# Shaping a minibinder against a TetR-type protein

Our starting design is an 81-residue minibinder with four helices, set against an HTH tetR-type domain-containing protein from Bacillales. All structures here are computed, so every effect on binding is a prediction and not a measurement.

Target: MSPREDQQSRKQHILEAAAVLFAERGYYKTTTADVARAVGVTQPYVFHFFKSKEELYLAVLEQASKQIYYAFESVEARPEELKESLGLAFAKLLETHRNEILLVMMSYAIPEPAVREFTRQCFDVVYDRLKARFEQAGFPNPGNEASAFIGTGLVISLSESVGLSKLLPWC

Starting design: DDDDDDEDDRERRRRIIASLFNGETLARYFRNNDGFEDLLRELDEEMSNADLTEEERAELAQKRAAYYTVYAALSLLYQQQ

Folding the sequences together gives this model.
Amino acid sequence: MSPREDQQSRKQHILEAAAVLFAERGYYKTTTADVARAVGVTQPYVFHFFKSKEELYLAVLEQASKQIYYAFESVEARPEELKESLGLAFAKLLETHRNEILLVMMSYAIPEPAVREFTRQCFDVVYDRLKARFEQAGFPNPGNEASAFIGTGLVISLSESVGLSKLLPWC
Amino acid sequence: DDDDDDEDDRERRRRIIASLFNGETLARYFRNNDGFEDLLRELDEEMSNADLTEEERAELAQKRAAYYTVYAALSLLYQQQ
């Protein structure tokens, strides 16, 4: 394994551990020392990759937002199936990358300026892409469709994050 | 055997989640369900704990504000359908 490939693998391991801890303890209670302990490395080792807790958190969010983007981009569906097919892609991500997805979906609640700005950009990109896809599919009000789609994802994420299933009509 | 049942349950769950993206059924359910009142009541109870640090109180207050934001956004977006 080349030094670059080994470094990439270690960085990814740190990101995965961080996502679990941030999801379990929240942004404010999680430290880089906690992440280092979970990975089995020293805190200076984590600092080599991420200069602060905020940088580490934003890197987790960035990776999660890319996973959502690429999952949606890979969806091919007829117009009448498009919303449900994109929804299925989101549902699969929520199953396989639960912590990362929930962190990015709920990141608007963290009042740190850098996190809020990154969150705004993530939702802005997703909104624009959804709107474009709904427009190309011939939806009469693609902006409203994109907003409603994102809102649906938010209530699903809230229900999942707090474990309150009655927020959704499961039955 | 149990693994097959669990996969069937996960598949059903994925399909229900996917179907929520198709309509105003979720918006009507959200507006008429008392789940938010229960959730807000639970958060208010946690926030009333005298042993909370200022950071813990701020985190709970932000969570509560986030829940109101989601409720308001969905109510407004789905009212026009």

Binder helix 1 lays I17, L20 and F21 on a hydrophobic patch around target I156. Nearby, its R10 and R14 form salt bridges with target E95, and R13 pairs with target E160. Y29 in helix 2 and F36 in helix 3 meet target L167, while helix 4 runs across target L154, V155 and L158.

Each candidate is compared with the reference, the best design so far. Residues belong to the binder unless marked as the target's.

## Around target T152 and G151

If R13->K, S19->F, L26->Q and D38->E were made together, would you call the result a stronger or weaker binder?

Prediction: Weaker, so the starting design remains the reference. There, R13 pairs with target E160 and L26 rests on target T152, while S19 and D38 only graze the target. The candidate has no reliable pose, so its contacts cannot be read. A shorter charged side chain at 13 or a polar one at 26 might be responsible, but neither is tested alone.

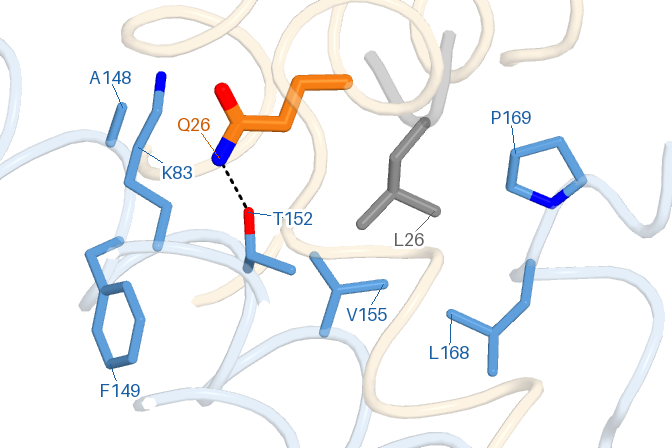
L26->Q near target F149, T152 and V155, with the old side chain gray, the new one orange and target residues blue. The close-ups each come from a single predicted structure, whose polar contacts are dashed; the text follows the consensus of the predictions, so the two can differ.

Can you tell me whether A73->F affects binding?

Prediction: It seems to: binding improves, and F73 joins the reference. A73, in helix 4, has no lasting contact, whereas phenylalanine reaches target G151. Glycine has no side chain, so it plausibly leaves room for a ring to lie against the target helix.

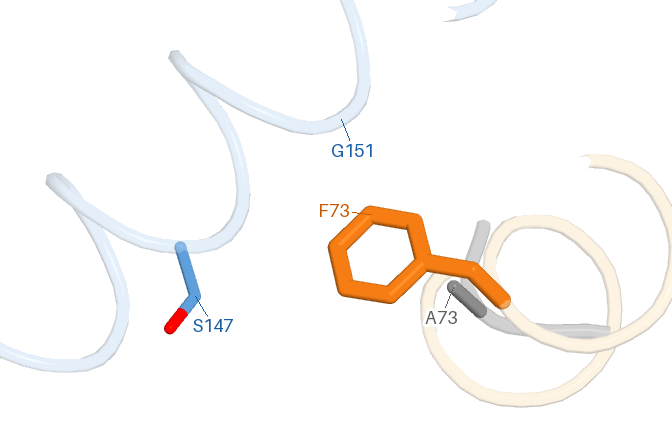
A73->F beside target S147 and G151.

## Target W170, Y108 and their neighbours

Would you expect I16->R to loosen the binder's hold?

Prediction: Yes, it loosens, and the reference stands. Both side chains reach from helix 1 to target W170, but other contacts slip: R13 leaves that tryptophan, R14 leaves target L88, and N22 loses its hydrogen bond to target E84. The cost may lie in those surrounding changes.

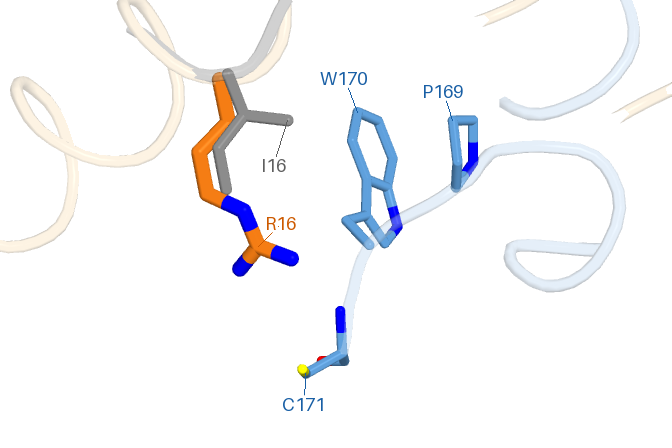
I16->R beside target P169, W170 and C171.

Does the candidate with I16->R, T25->N, A58->K and A66->Q show enhanced affinity over the reference?

Prediction: Yes, enhanced, and all four replacements are carried forward. In helix 4, K58 reaches target Y28, where alanine had no steady partner. Q66 keeps alanine's contacts with target Y108, adds packing against target M106 and A109, and hydrogen-bonds to the backbone of that methionine. E59 also gains a hydrogen bond to the backbone of target Y27.

Meanwhile, R16 only brushes target W170, and N25 gives up threonine's contact with target P169. Since I16->R alone is unfavorable, the helix 4 gains probably drive the result, though no single replacement can take the credit.

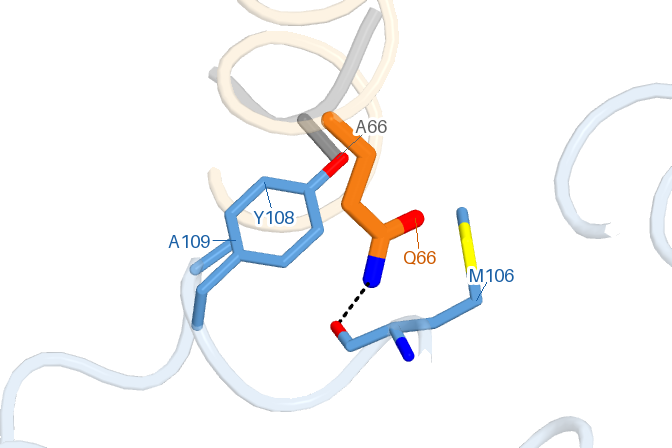
A66->Q with target M106, Y108 and A109.

What do R13->I, R15->M, I17->Q and K58->F together do to the interaction?

Prediction: They loosen it greatly, and none is kept. The reference uses R13 to pair with target E160, R15 to touch target L88, I17 to cover target A91, I156 and W170, and K58 to reach target Y28. The candidate cannot be placed with confidence. Removing a salt bridge while putting an amide into a hydrophobic patch is a plausible cause.

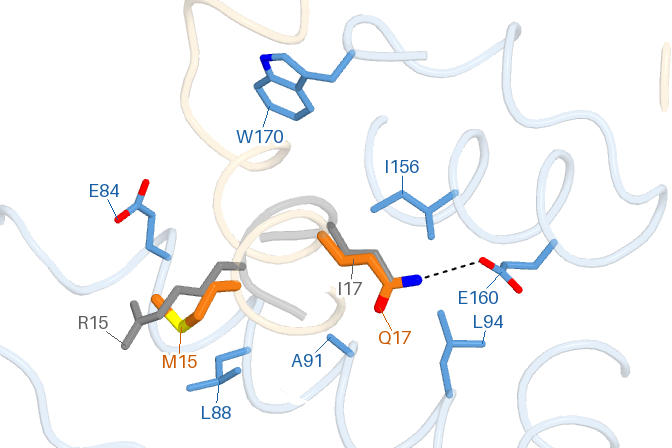
I17->Q and R15->M near target L88, A91, I156 and W170.

## Helix 4 along target V155 and L158

What's the binding verdict on L74->N?

Prediction: Unfavorable, with weaker binding, so L74 stays. Leucine sits against target V155, but asparagine scarcely reaches it, and F73 shifts from that valine to target L154. A shorter, polar side chain seems poorly matched to this nonpolar surface.

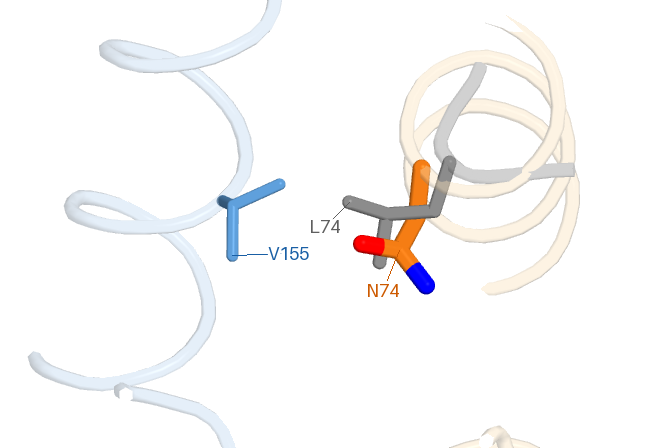
L74->N beside target V155.

If Y67->V were made, would you call the result a stronger or weaker binder?

Prediction: Much stronger, and V67 enters the reference. Tyrosine touches target L158 and V162, while valine keeps only the leucine. Elsewhere, R14 gains packing against target E95, L20 against target P169, and F73 trades target V155 for S147. The local contacts do not explain so large a gain; perhaps the smaller side chain lets the whole binder settle more comfortably.

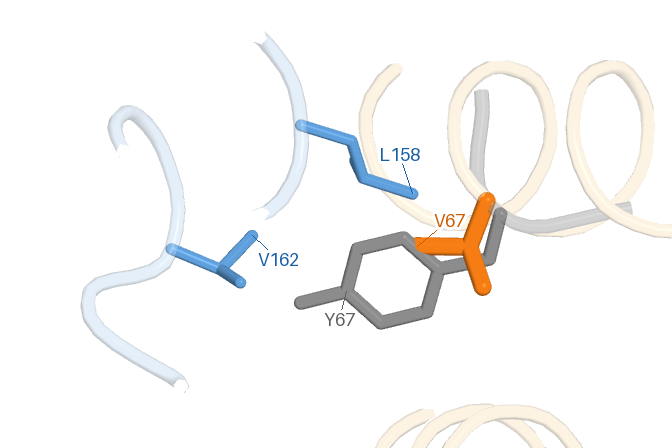
Y67->V with target L158 and V162.

## Helices 1 to 3 and their partners

Can you tell me whether R15->K affects binding?

Prediction: It doesn't appear to, and the reference keeps R15. Either side chain only skims target E84, and the positive charge is preserved. R16 loses the hydrogen bond it makes to the backbone of target W170 in the current reference, apparently at little cost.

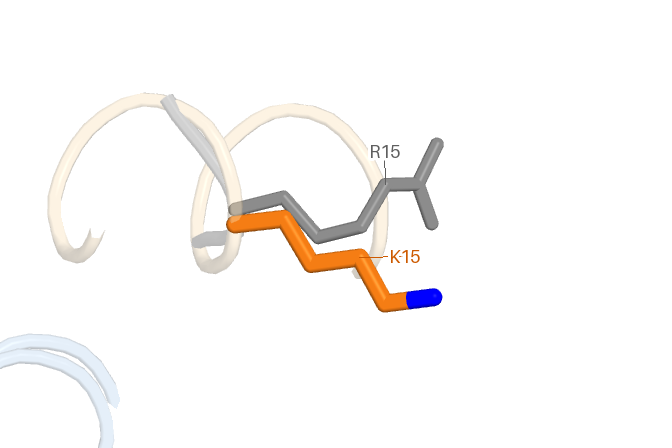
R15->K, with no target residue close enough to draw.

Would you expect L26->A, Y29->F, F36->L and L74->V together to loosen the hold?

Prediction: Yes, it loosens, and the candidate is set aside. A26 and V74 hardly reach target T152 and V155, respectively, and L36 keeps target L167 but loses L158. Without tyrosine's hydroxyl, F29 lacks the hydrogen bond to the backbone of target K166. It also leaves target L167 and L168, lying against target V155 and P169. Each replacement trims a side chain, and the small losses probably add up.

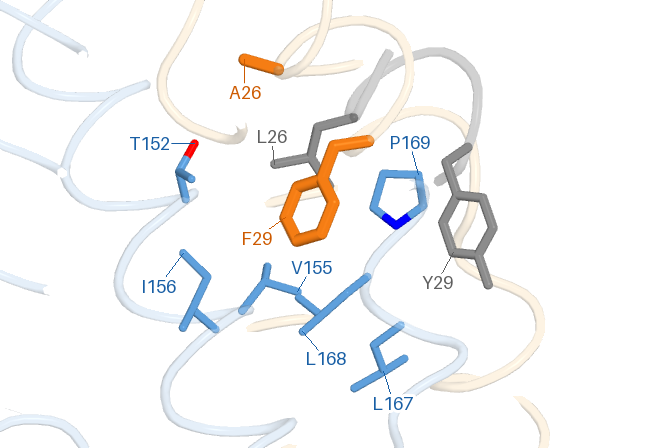
Y29->F and L26->A near target T152, V155, L167 and P169, with the old binder laid onto the new pose.

Does the candidate with R14->Q, I17->Y, F21->H and F36->M show enhanced affinity over the reference?

Prediction: No, it is sharply diminished, and the reference holds. Q14 keeps arginine's packing but cannot form the salt bridge to target E95. H21 loses phenylalanine's contacts with target F90, G153 and I156, and M36 swaps target L158 and L167 for V155. Y17 actually reaches farther than isoleucine and hydrogen-bonds to target E160. That gain seems unable to offset the lost charge and hydrophobic packing, and the larger ring could itself crowd the site.

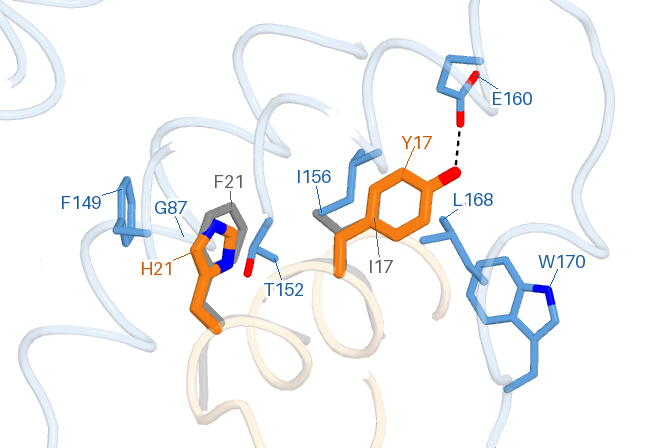
F21->H and I17->Y among target F149, I156, E160 and W170.

What do R14->W, R16->K, F36->Y and L74->A together do to the interaction?

Prediction: They loosen it greatly, so the reference is unchanged. W14 adds contact with target L88, but has a hydrogen bond to target E95 in place of the salt bridge. A74 loses leucine's contacts with target G151 and V155. K16 still lies on target W170, though without the backbone hydrogen bond, and Y36 keeps phenylalanine's partners. Positions 14 and 74 are the likeliest sources of the loss.

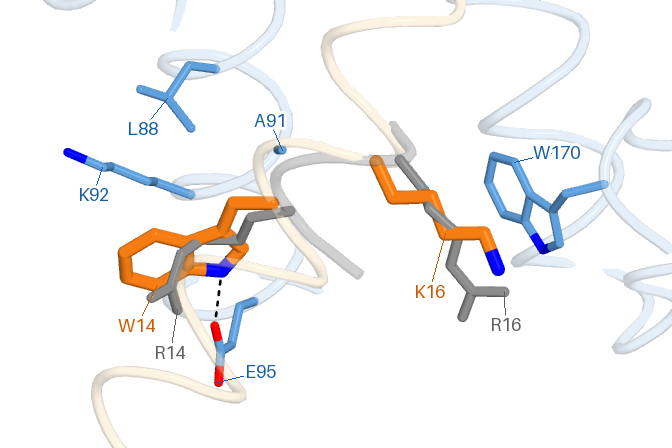
R14->W and R16->K with target L88, K92, E95 and W170.

## Binder loops and the faces of helices 1 and 4

What's the binding verdict on A50->E?

Prediction: Indifferent, with no real change, and A50 stays. Neither residue at this loop position holds a contact with the target, so the added charge presumably faces water.

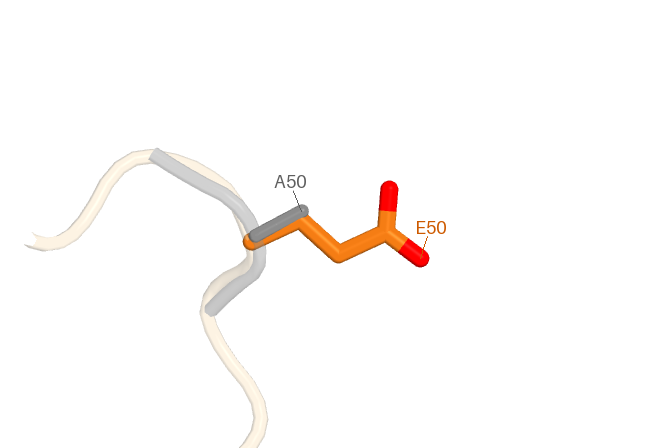
A50->E, with no target residue near enough to show.

If R10->K, L20->Q, N33->E and A65->F were made, would you call the result a stronger or weaker binder?

Prediction: Much weaker, and none is carried forward. The binder shifts, leaving all four new side chains without a stable partner. The R10 salt bridge to target E95 disappears, as does the packing of L20 against target I156, L168, P169 and W170. Y29 also loses its hydrogen bond to target K166. Because N33 and A65 had only marginal contacts, positions 10 and 20 are the natural suspects, although new bulk at 65 could contribute.

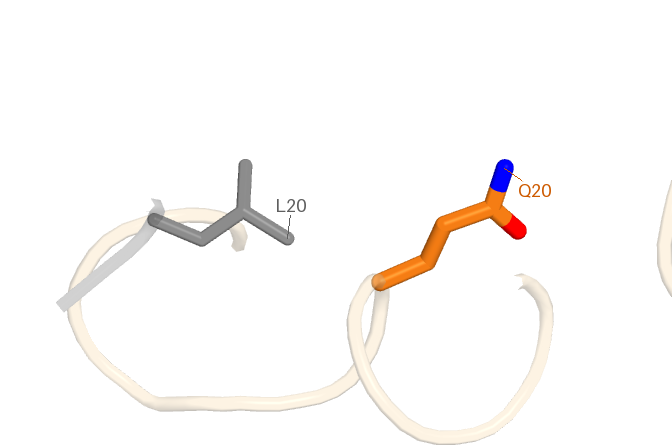
L20->Q, with the old binder laid onto the new pose and no target residue close enough to draw.

Can you tell me whether R16->F, K58->E, Q66->Y and L74->D together affect binding?

Prediction: They seem to: binding weakens severely, and the reference stands. No dependable pose emerges, so we can reason only from the old contacts. R16 and Q66 hydrogen-bond to the target backbone, K58 lies on target Y28, and L74 covers target G151 and V155. Burying aspartate's charge at 74 is probably costly, in line with the asparagine result, but the other replacements may share the blame.

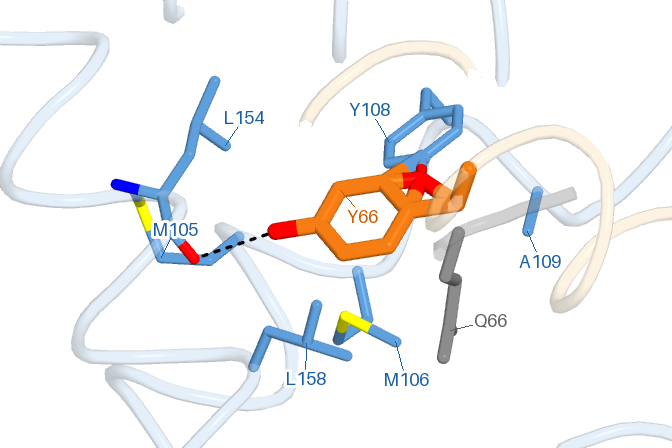
Q66->Y near target M106, Y108, A109 and L158.

Would you expect D5->L to loosen the hold?

Prediction: No, the hold is essentially unchanged, and D5 stays. Near the start of helix 1, neither side chain engages the target. The hydrogen bond from R16 to target W170 again vanishes without a clear penalty, suggesting that it contributes little.

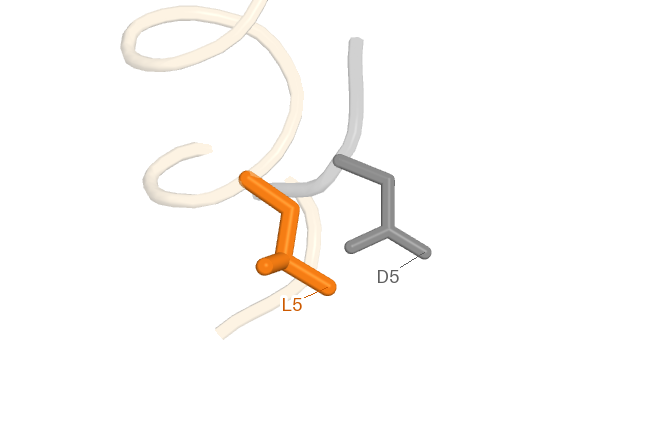
D5->L, with no target residue within drawing range.

Does the L20->F candidate show enhanced affinity over the reference?

Prediction: No, diminished, so L20 is retained. Phenylalanine keeps target I156, P169 and W170 but loses target L168, while N33 gains a hydrogen bond to the backbone of target K166. Both side chains are hydrophobic, so shape probably matters here, with branched leucine fitting better than a flat ring.

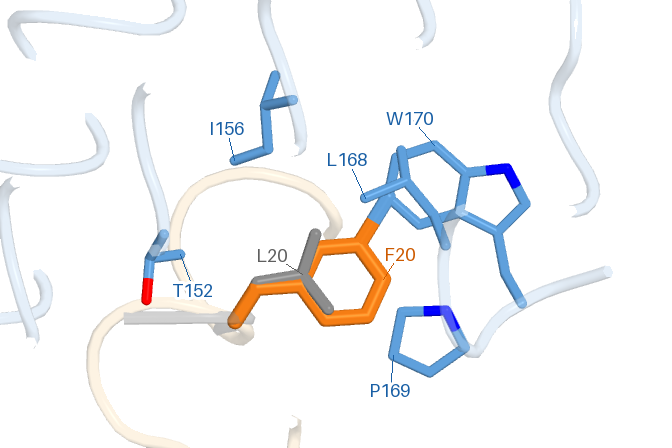
L20->F among target I156, L168, P169 and W170.

## The whole interface

The best design overall is the Y67->V candidate, which also carries I16->R, T25->N, A58->K, A66->Q and A73->F. It is predicted to bind far better than the starting design, with a confidently modelled interface.

Final design: DDDDDDEDDRERRRRRIASLFNGENLARYFRNNDGFEDLLRELDEEMSNADLTEEERKELAQKRAQVYTVYAFLSLLYQQQ

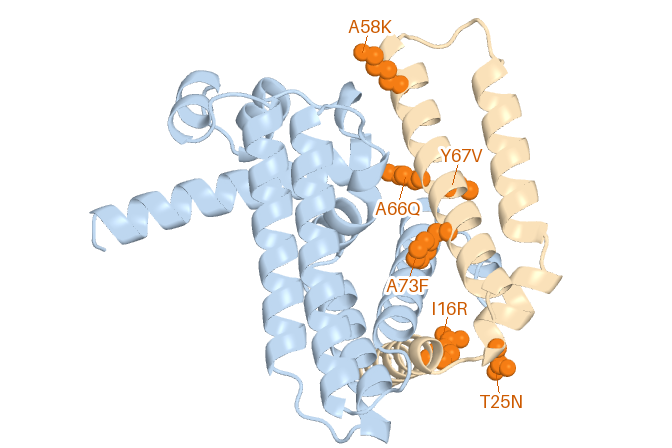
The final complex, with the target pale blue, the binder pale orange and side chains that differ from the start as orange spheres.

The predictions favor a hydrophobic centre on helix 1, with I17, L20 and F21 around target I156, flanked by arginines at 10, 13 and 14 that pair with target E95 and E160. They also favor keeping L26 against target T152 and the aromatic Y29 and F36 against target L167. Except for L20, that evidence comes from grouped replacements.

On helix 4, they favor a compact valine at 67, an aromatic ring at 73 beside target G151, and leucine at 74 against target V155. K58 and Q66, supported only as part of a group, extend the interface toward target Y28 and M106.

The predictions argue against polar residues in the hydrophobic patches, removing the salt bridges, trimming several packing residues at once, and assuming that a larger side chain fits better. The replacements tried singly at peripheral positions 5, 15 and 50 offer no predicted gain.